The starting design was a 70-residue helical minibinder set against an SRPBCC family protein from Marmoricola endophyticus. Every structure and outcome here was computed, not measured.

Target: MTFAAPPEEVFDYLADPRNRPAWQTSLRAVKMLDEDGPRVGQRWRDLTWAGVRPHMRITQLQRPTLWAETGSWFGVSADLTLRFEPEGAGTAVSVEMDVRGTGPWRWPAGLADRLADGAVAGDLRRAADLLGGSSAR

Starting design: SERKERVLRKLRRYKEKIKEKFGDNAKEAVESLEKKIKRLEDADDDDEEAIRAAAFGAKALEIVLEFIGI

Predicted starting complex, target first:
Amino acid sequence: MTFAAPPEEVFDYLADPRNRPAWQTSLRAVKMLDEDGPRVGQRWRDLTWAGVRPHMRITQLQRPTLWAETGSWFGVSADLTLRFEPEGAGTAVSVEMDVRGTGPWRWPAGLADRLADGAVAGDLRRAADLLGGSSAR
Amino acid sequence: SERKERVLRKLRRYKEKIKEKFGDNAKEAVESLEKKIKRLEDADDDDEEAIRAAAFGAKALEIVLEFIGI
């Protein structure tokens, strides 16, 4: 996925959970649990339109090259990793998402895991459009 | 049974939503879901354990798809 902005700008936009509802349409809002950040261990909750409210936490943070987070809800957990590389004047963002479940959640989580990278890539395309449209000057 | 049919409608709705959103990239996920649908279709209407397990599976699928933004 290619963004038309430098890595620091792309990283800072995507790494701020408060921006996520603008580019992930399933999210109604986020609720920050820790106001100090960005830092490893910073927590928030995603608040989806359907009422799924995962507990979220930053797990890795190396500005502007690496972002990782984890989320959990009942017997499901997911890990998202974003890597940022310069590409000309812009940024190439690569995504890896793993979804896991325990017990009776294993099958649904496995199905979601197969779709996860595609779902995130679709959301990132929206983010790229937003940044590309507003970065004049 | 009424519960069985309600669960089948829910699973079929998710199958169509996944196909529409991902197209050919969802082939394996669609096939996995189709196997679950077929197993439930073939279950006896009074197999309460099979119907209950499928109902939990449909609810769990709703939750995990929302988790990944679908």
């Amino acid at each position: 996925m290619t963004f038309a902005a430098p890595p620091e700008e792309v990283f800072d936009y995507l790494a701020d959970p408060r921006n996520r509802p603008a580019w992930q349409t399933s999210l109604r809002a986020v609720k920050m649990l820790d106001e100090d950040g960005p830092r490893v261990g910073q927590r928030w909750r995603d608040l989806t339109w359907a009422g799924v409210r995962p507990h979220m936490r930053i797990t890795q943070l190396q500005r502007p090259t690496l972002w990782a987070e984890t989320g959990s809800w009942f017997g499901v957990s997911a890990d998202l990793t974003l890597r940022f590389e310069p590409e000309g004047a812009g940024t190439a963002v690569s995504v890896e998402m793993d979804v896991r479940g325990t017990g009776p959640w294993r099958w649904p989580a496995g199905l979601a895991d197969r779709l996860a990278d595609g779902a995130v890539a679709g959301d990132l395309r929206r983010a790229a459009d937003l940044l590309g449209g507003s970065s004049a000057r | 049974s009424e519960r069985k049919e309600r669960v089948l409608r829910k699973l079929r709705r998710y199958k169509e939503k996944i196909k529409e959103k991902f197209g050919d990239n969802a082939k394996e996920a669609v096939e996995s879901l189709e196997k679950k649908i077929k197993r439930l279709e073939d279950a006896d209407d009074d197999d309460e354990e099979a119907i209950r397990a499928a109902a939990f599976g449909a609810k769990a699928l709703e939750i995990v798809l929302e988790f990944i933004g679908i």

The binder's first two helices lay against a helical stretch of the target, with I18 and F22 on L115, A29 on L111 and L115, and S32, L33 and K36 on W107. Its third helix ran from the target's P104 and W105 toward the strands, where the binder's F67 met W73 and V76. This was the first working design, the best so far, on which edits were made and judged.

With F56Y, binding would probably be compromised. In the binder's third helix, F56 had rested on the target's P104 and W105, whereas tyrosine made no steady contact. The added hydroxyl may have suited this nonpolar patch poorly.

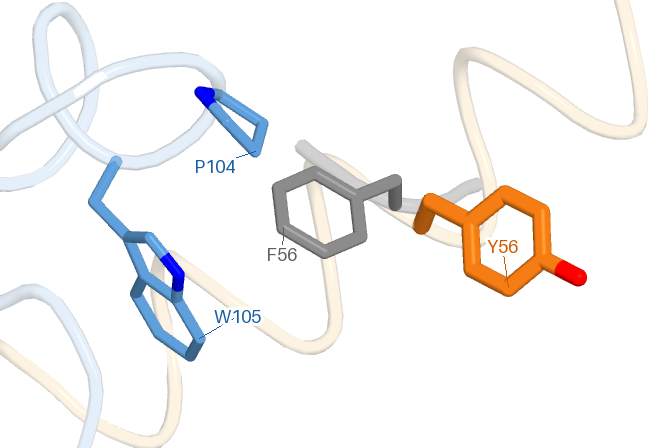
F56Y beside target P104 and W105, with the old side chain gray, the new one orange and target residues blue. The close-ups each come from a single predicted structure, whose polar contacts are dashed; the discussion ignores those that don't recur across predictions.

The K36P and I63A design was predicted to engage less strongly than the working design. Proline still touched target W107, while the shortened residue 63 exchanged V52 and W105 for W73, and other contacts shifted. Either reduced nonpolar cover or proline's strain on helix 2 could have been responsible.

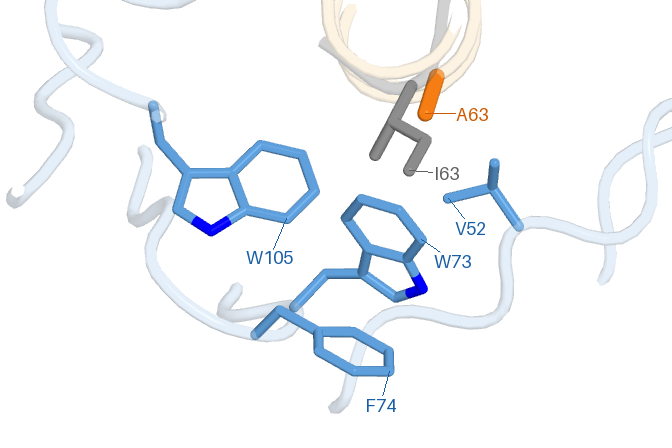
I63A with target V52, W73, F74 and W105.

A29L with I68Y was computed to be far worse, and the binder could not be placed reliably. A29 had faced target L111 and L115, and I68 had nestled among M97, A112, L115 and A116. Enlarging both may have overfilled the interface.

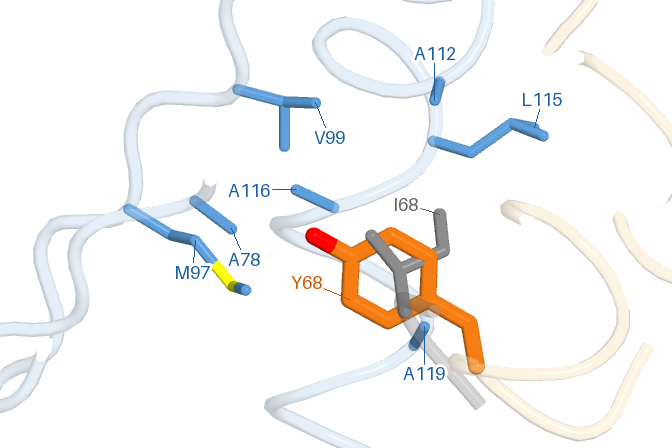
I68Y with target A78, M97, V99, A112, L115, A116 and A119.

For L33F, the prediction was reduced binding. Leucine had leaned on target W107 from helix 2, but the variant's position was uncertain, so a poor fit for the rigid ring was only a possibility.

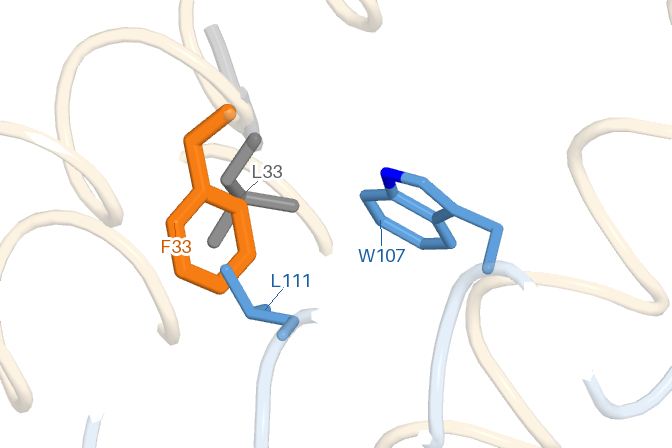
L33F with target W107 and L111.

With L61V, V64L and F67Y together, binding would probably be about unchanged. In helix 3, V61 added target W107 and P108 to its L111 contact, and L64 spread to W73 and A109. Y67 lost G71, S72, V76 and A78 but reached T48 and made a backbone hydrogen bond with S26. Gains and losses may have cancelled, and the edits were not kept.

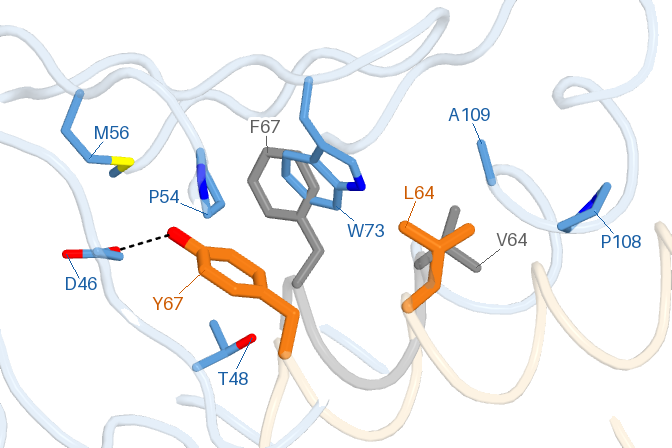
F67Y and V64L with target D46, T48, P54, M56, W73, P108 and A109.

The K36R and A60V design was expected to bind less strongly, and its placement was doubtful. K36 had lain on target W107, and A60 against W105 and P108. A branched valine might have crowded that close approach, though the arginine was not tested separately.

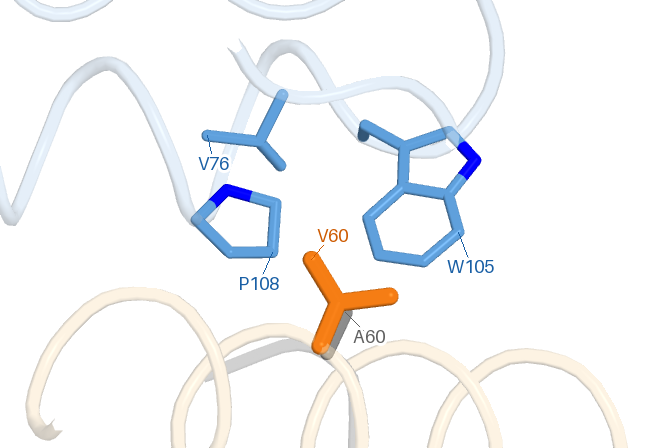
A60V with target V76, W105 and P108.

S32N, F56L and V64F together came out far worse in the prediction, with no dependable arrangement. They altered a hydrogen-bond partner of target W107, the ring on P104 and W105, and the valine amid V76, W105, P108 and A112. No single cause could be separated.

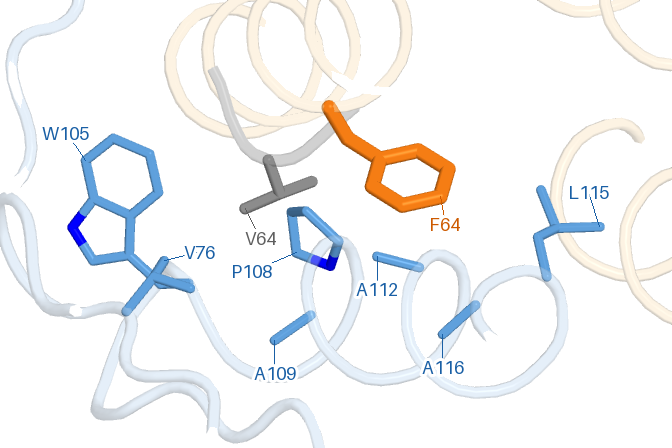
V64F with target V76, W105, P108, A109, A112, L115 and A116.

The predicted effect of K36M with G69Q was a large loss of binding, with the complex left uncertain. Methionine removed the charge beside target W107, and glutamine replaced a loop glycine that had only grazed Q24 and S26. The binder's tail may have needed glycine's flexibility.

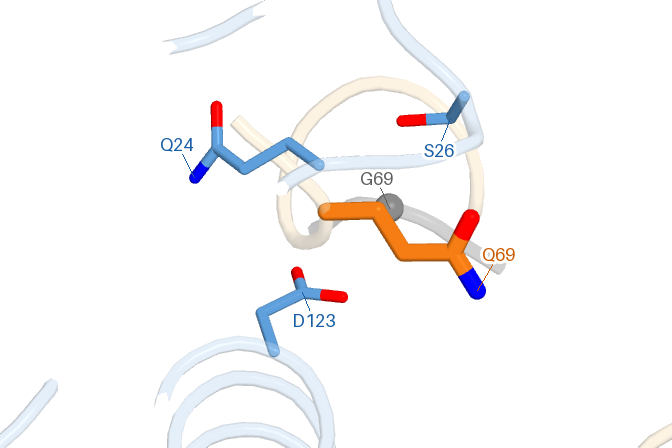
G69Q with target Q24, S26 and D123.

L61F would probably compromise binding. The ring kept leucine's contact with target L111 and added P108, but the binder's E66 left T48 and its I68 left L115. Extra bulk seemed to have shifted helix 3 at a cost farther along.

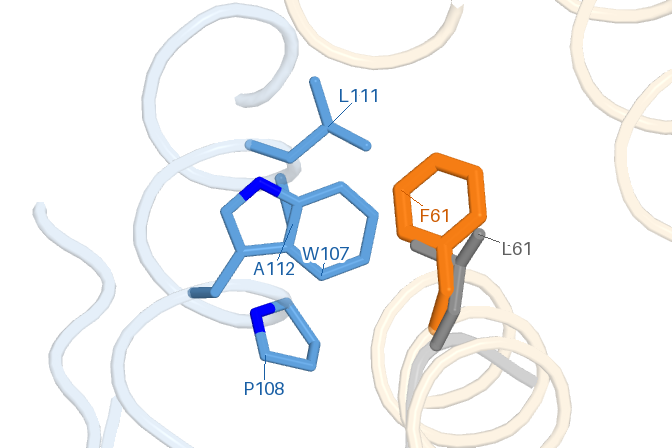
L61F with target W107, P108, L111 and A112.

The K36P and I70V design was modelled as binding less strongly. Proline again stayed on target W107, and the binder's L33 gained L111. The terminal isoleucine had covered L115 and A119, whereas valine merely brushed A119. Shorter reach or a disturbed helix could have explained the decline.

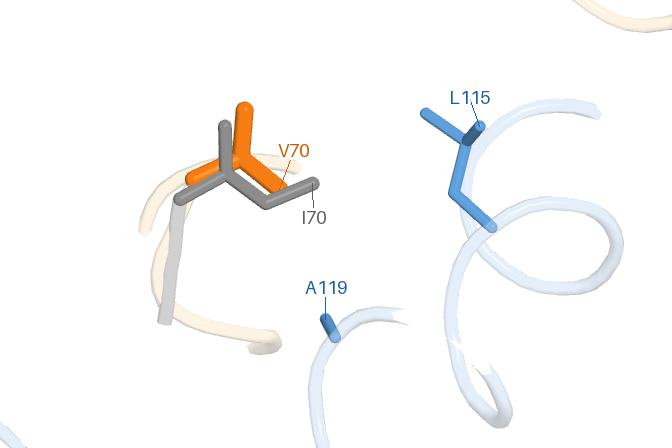
I70V with target L115 and A119.

Against the working design, A29D with F56L and L61I was predicted to be far worse and yielded no trustworthy placement. Aspartate put a charge where alanine had met target L111 and L115, plausibly a costly burial. The other edits reshaped contacts with P104, W105 and L111 and may have contributed.

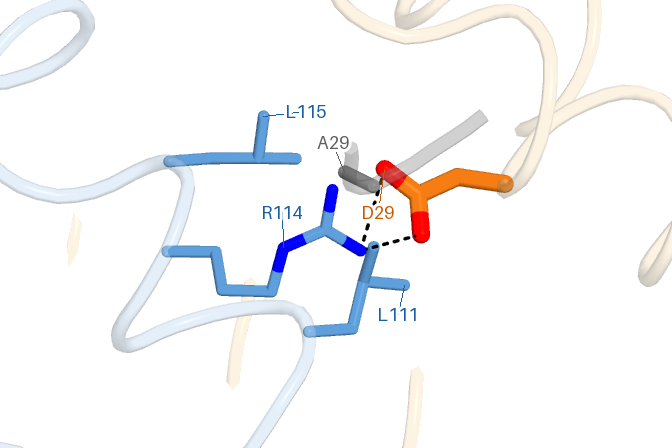
A29D with target L111, R114 and L115.

For F22W with L33F, the forecast was sharply reduced binding, without a settled pose. From helix 1, F22 had lain across target L115, G118 and A119, where tryptophan may have been too broad. L33F, beside W107, had already been unfavorable alone.

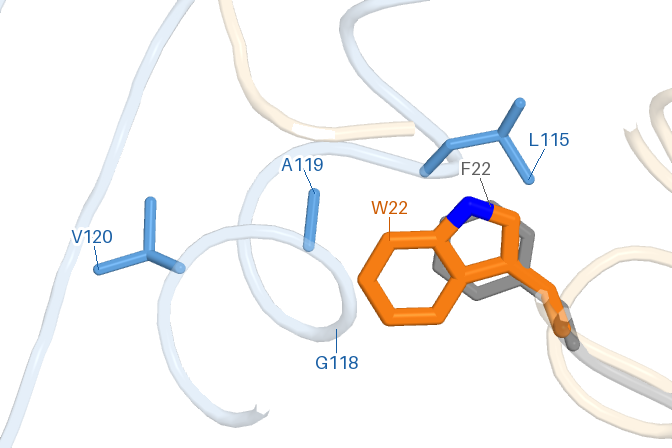
F22W, laid onto the earlier design's pose, with target L115, G118, A119 and V120.

With V64S, binding would probably be greatly improved. Valine had touched target V76, W105, P108 and A112, while serine packed only against P108. The binder's L65 gained A112 and its I70 lost L115. These contacts did not explain the gain, although a small polar side chain may have let the helices settle together more comfortably. This became the working design.

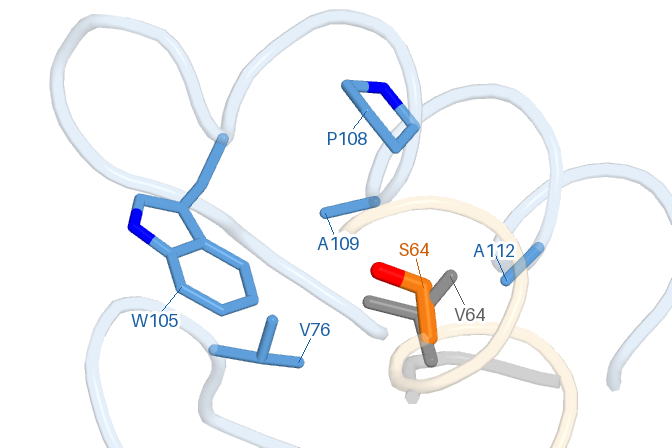
V64S with target V76, W105, P108, A109 and A112.

The A29V, K59M and F67M design was predicted to engage more strongly. V29 kept target L111 and L115 and added R114, and M59 lay on W105, where lysine had made no lasting contact. M67 retained P54, S72 and V76, trading G71, W73 and A78 for S77, while the binder's L33 left W107. Added nonpolar cover may have helped, though no edit could be credited alone. All three were carried forward.

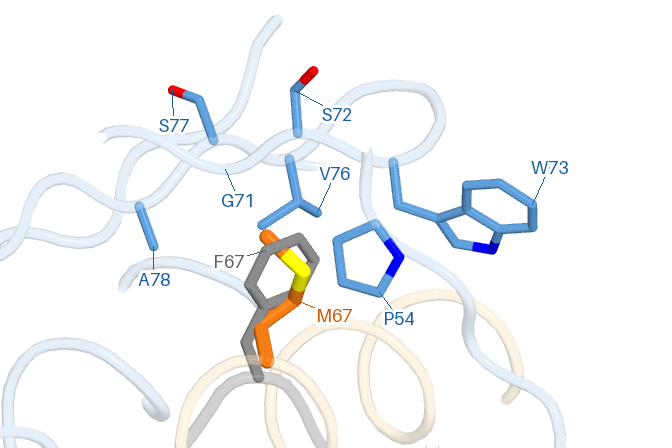
F67M with target P54, G71, S72, W73, V76, S77 and A78.

G57A with L61W was computed to be far worse, and no convincing complex emerged. G57 had skimmed target W107 and P108, and L61 by then rested on P108 and L111. As with L61F, added bulk probably sat badly against this helix.

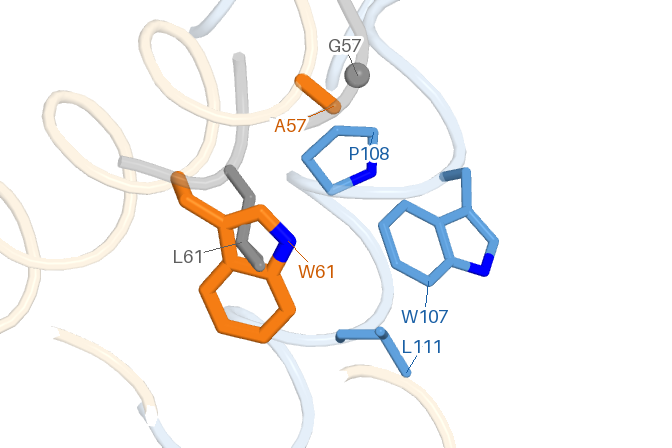
L61W and G57A with target W107, P108 and L111.

For E62R with E66A, the prediction was enhanced binding. E62 had lacked a steady partner, but arginine hydrogen-bonded to the backbone of target A50. A66 kept V52 while giving up glutamate's contact with A50 and hydrogen bond to T48, and the binder's L65 left A112. The new bond, or the removal of two acidic groups near this loop, may have outweighed those losses. Both edits joined the working design.

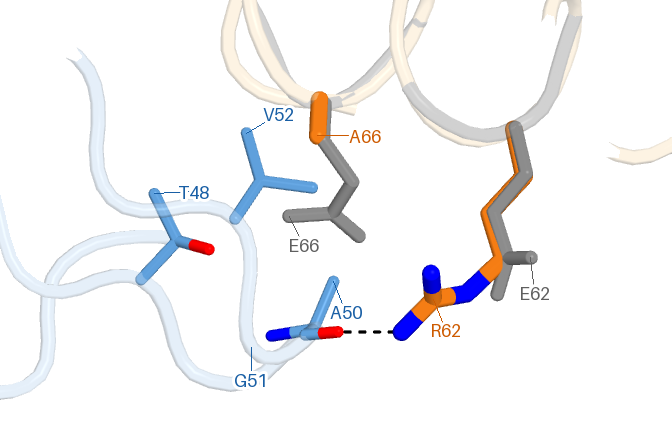
E66A and E62R with target T48, A50, G51 and V52.

With K36E, F56D and I70V, binding would probably be severely compromised. E36 still touched target W107, but D56 abandoned P104 and W105, and V70 only grazed S26 and A119. The binder's L61 also lost L111, while its I63 gained V76. Replacing a nonpolar ring with a charge was a likely contributor, consistent with F56Y.

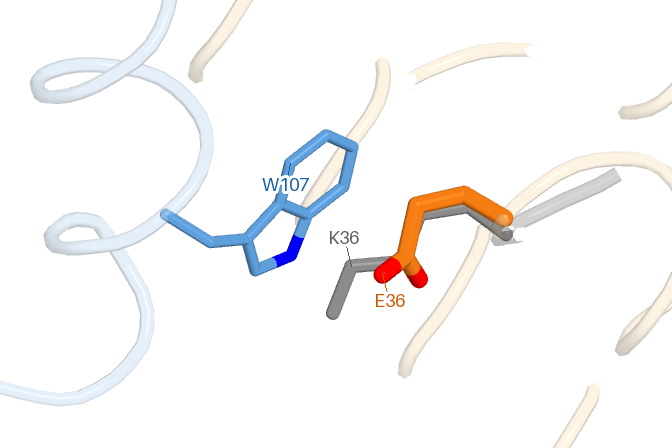
K36E with target W107.

The best design overall carried A29V, K59M, E62R, V64S, E66A and F67M, and was predicted to bind far better than the start.

Final design: SERKERVLRKLRRYKEKIKEKFGDNAKEVVESLEKKIKRLEDADDDDEEAIRAAAFGAMALRISLAMIGI

In its confidently modelled interface, the binder's S64 hydrogen-bonded to the backbone of target A109, offering a possible reason for serine's advantage. The binder's E28 also formed a salt bridge with target R114.

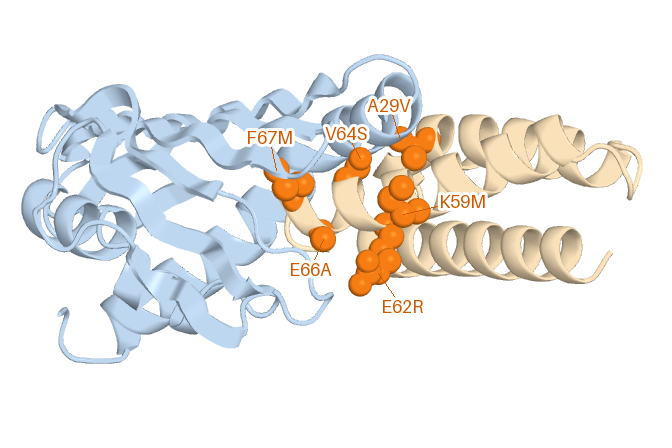
The final complex, with the target pale blue, the binder pale orange and side chains that differ from the start as orange spheres.

The predictions favored nonpolar cover along the target's helical stretch: the binder's F56, M59, A60 and I63 around W105, V29 and L61 on L111, and I18, F22 and I68 on L115, with K36 on W107 and I70 reaching A119. Within that surface, the clearest preference was a small hydrogen-bonding serine at binder position 64. Toward the target's loops and strands, they favored arginine at 62 paired with alanine at 66, and accepted flexible methionine at 67, all supported only in combination.

They disfavored aromatic rings at binder positions 33 and 61 and tyrosine at 56. Less certainly, because other edits came along, they argued against acidic residues at 29 and 56, proline at 36, larger side chains at 22, 57, 60, 68 and 69, and shortening 63 or 70. A close fit appeared to matter more than added bulk.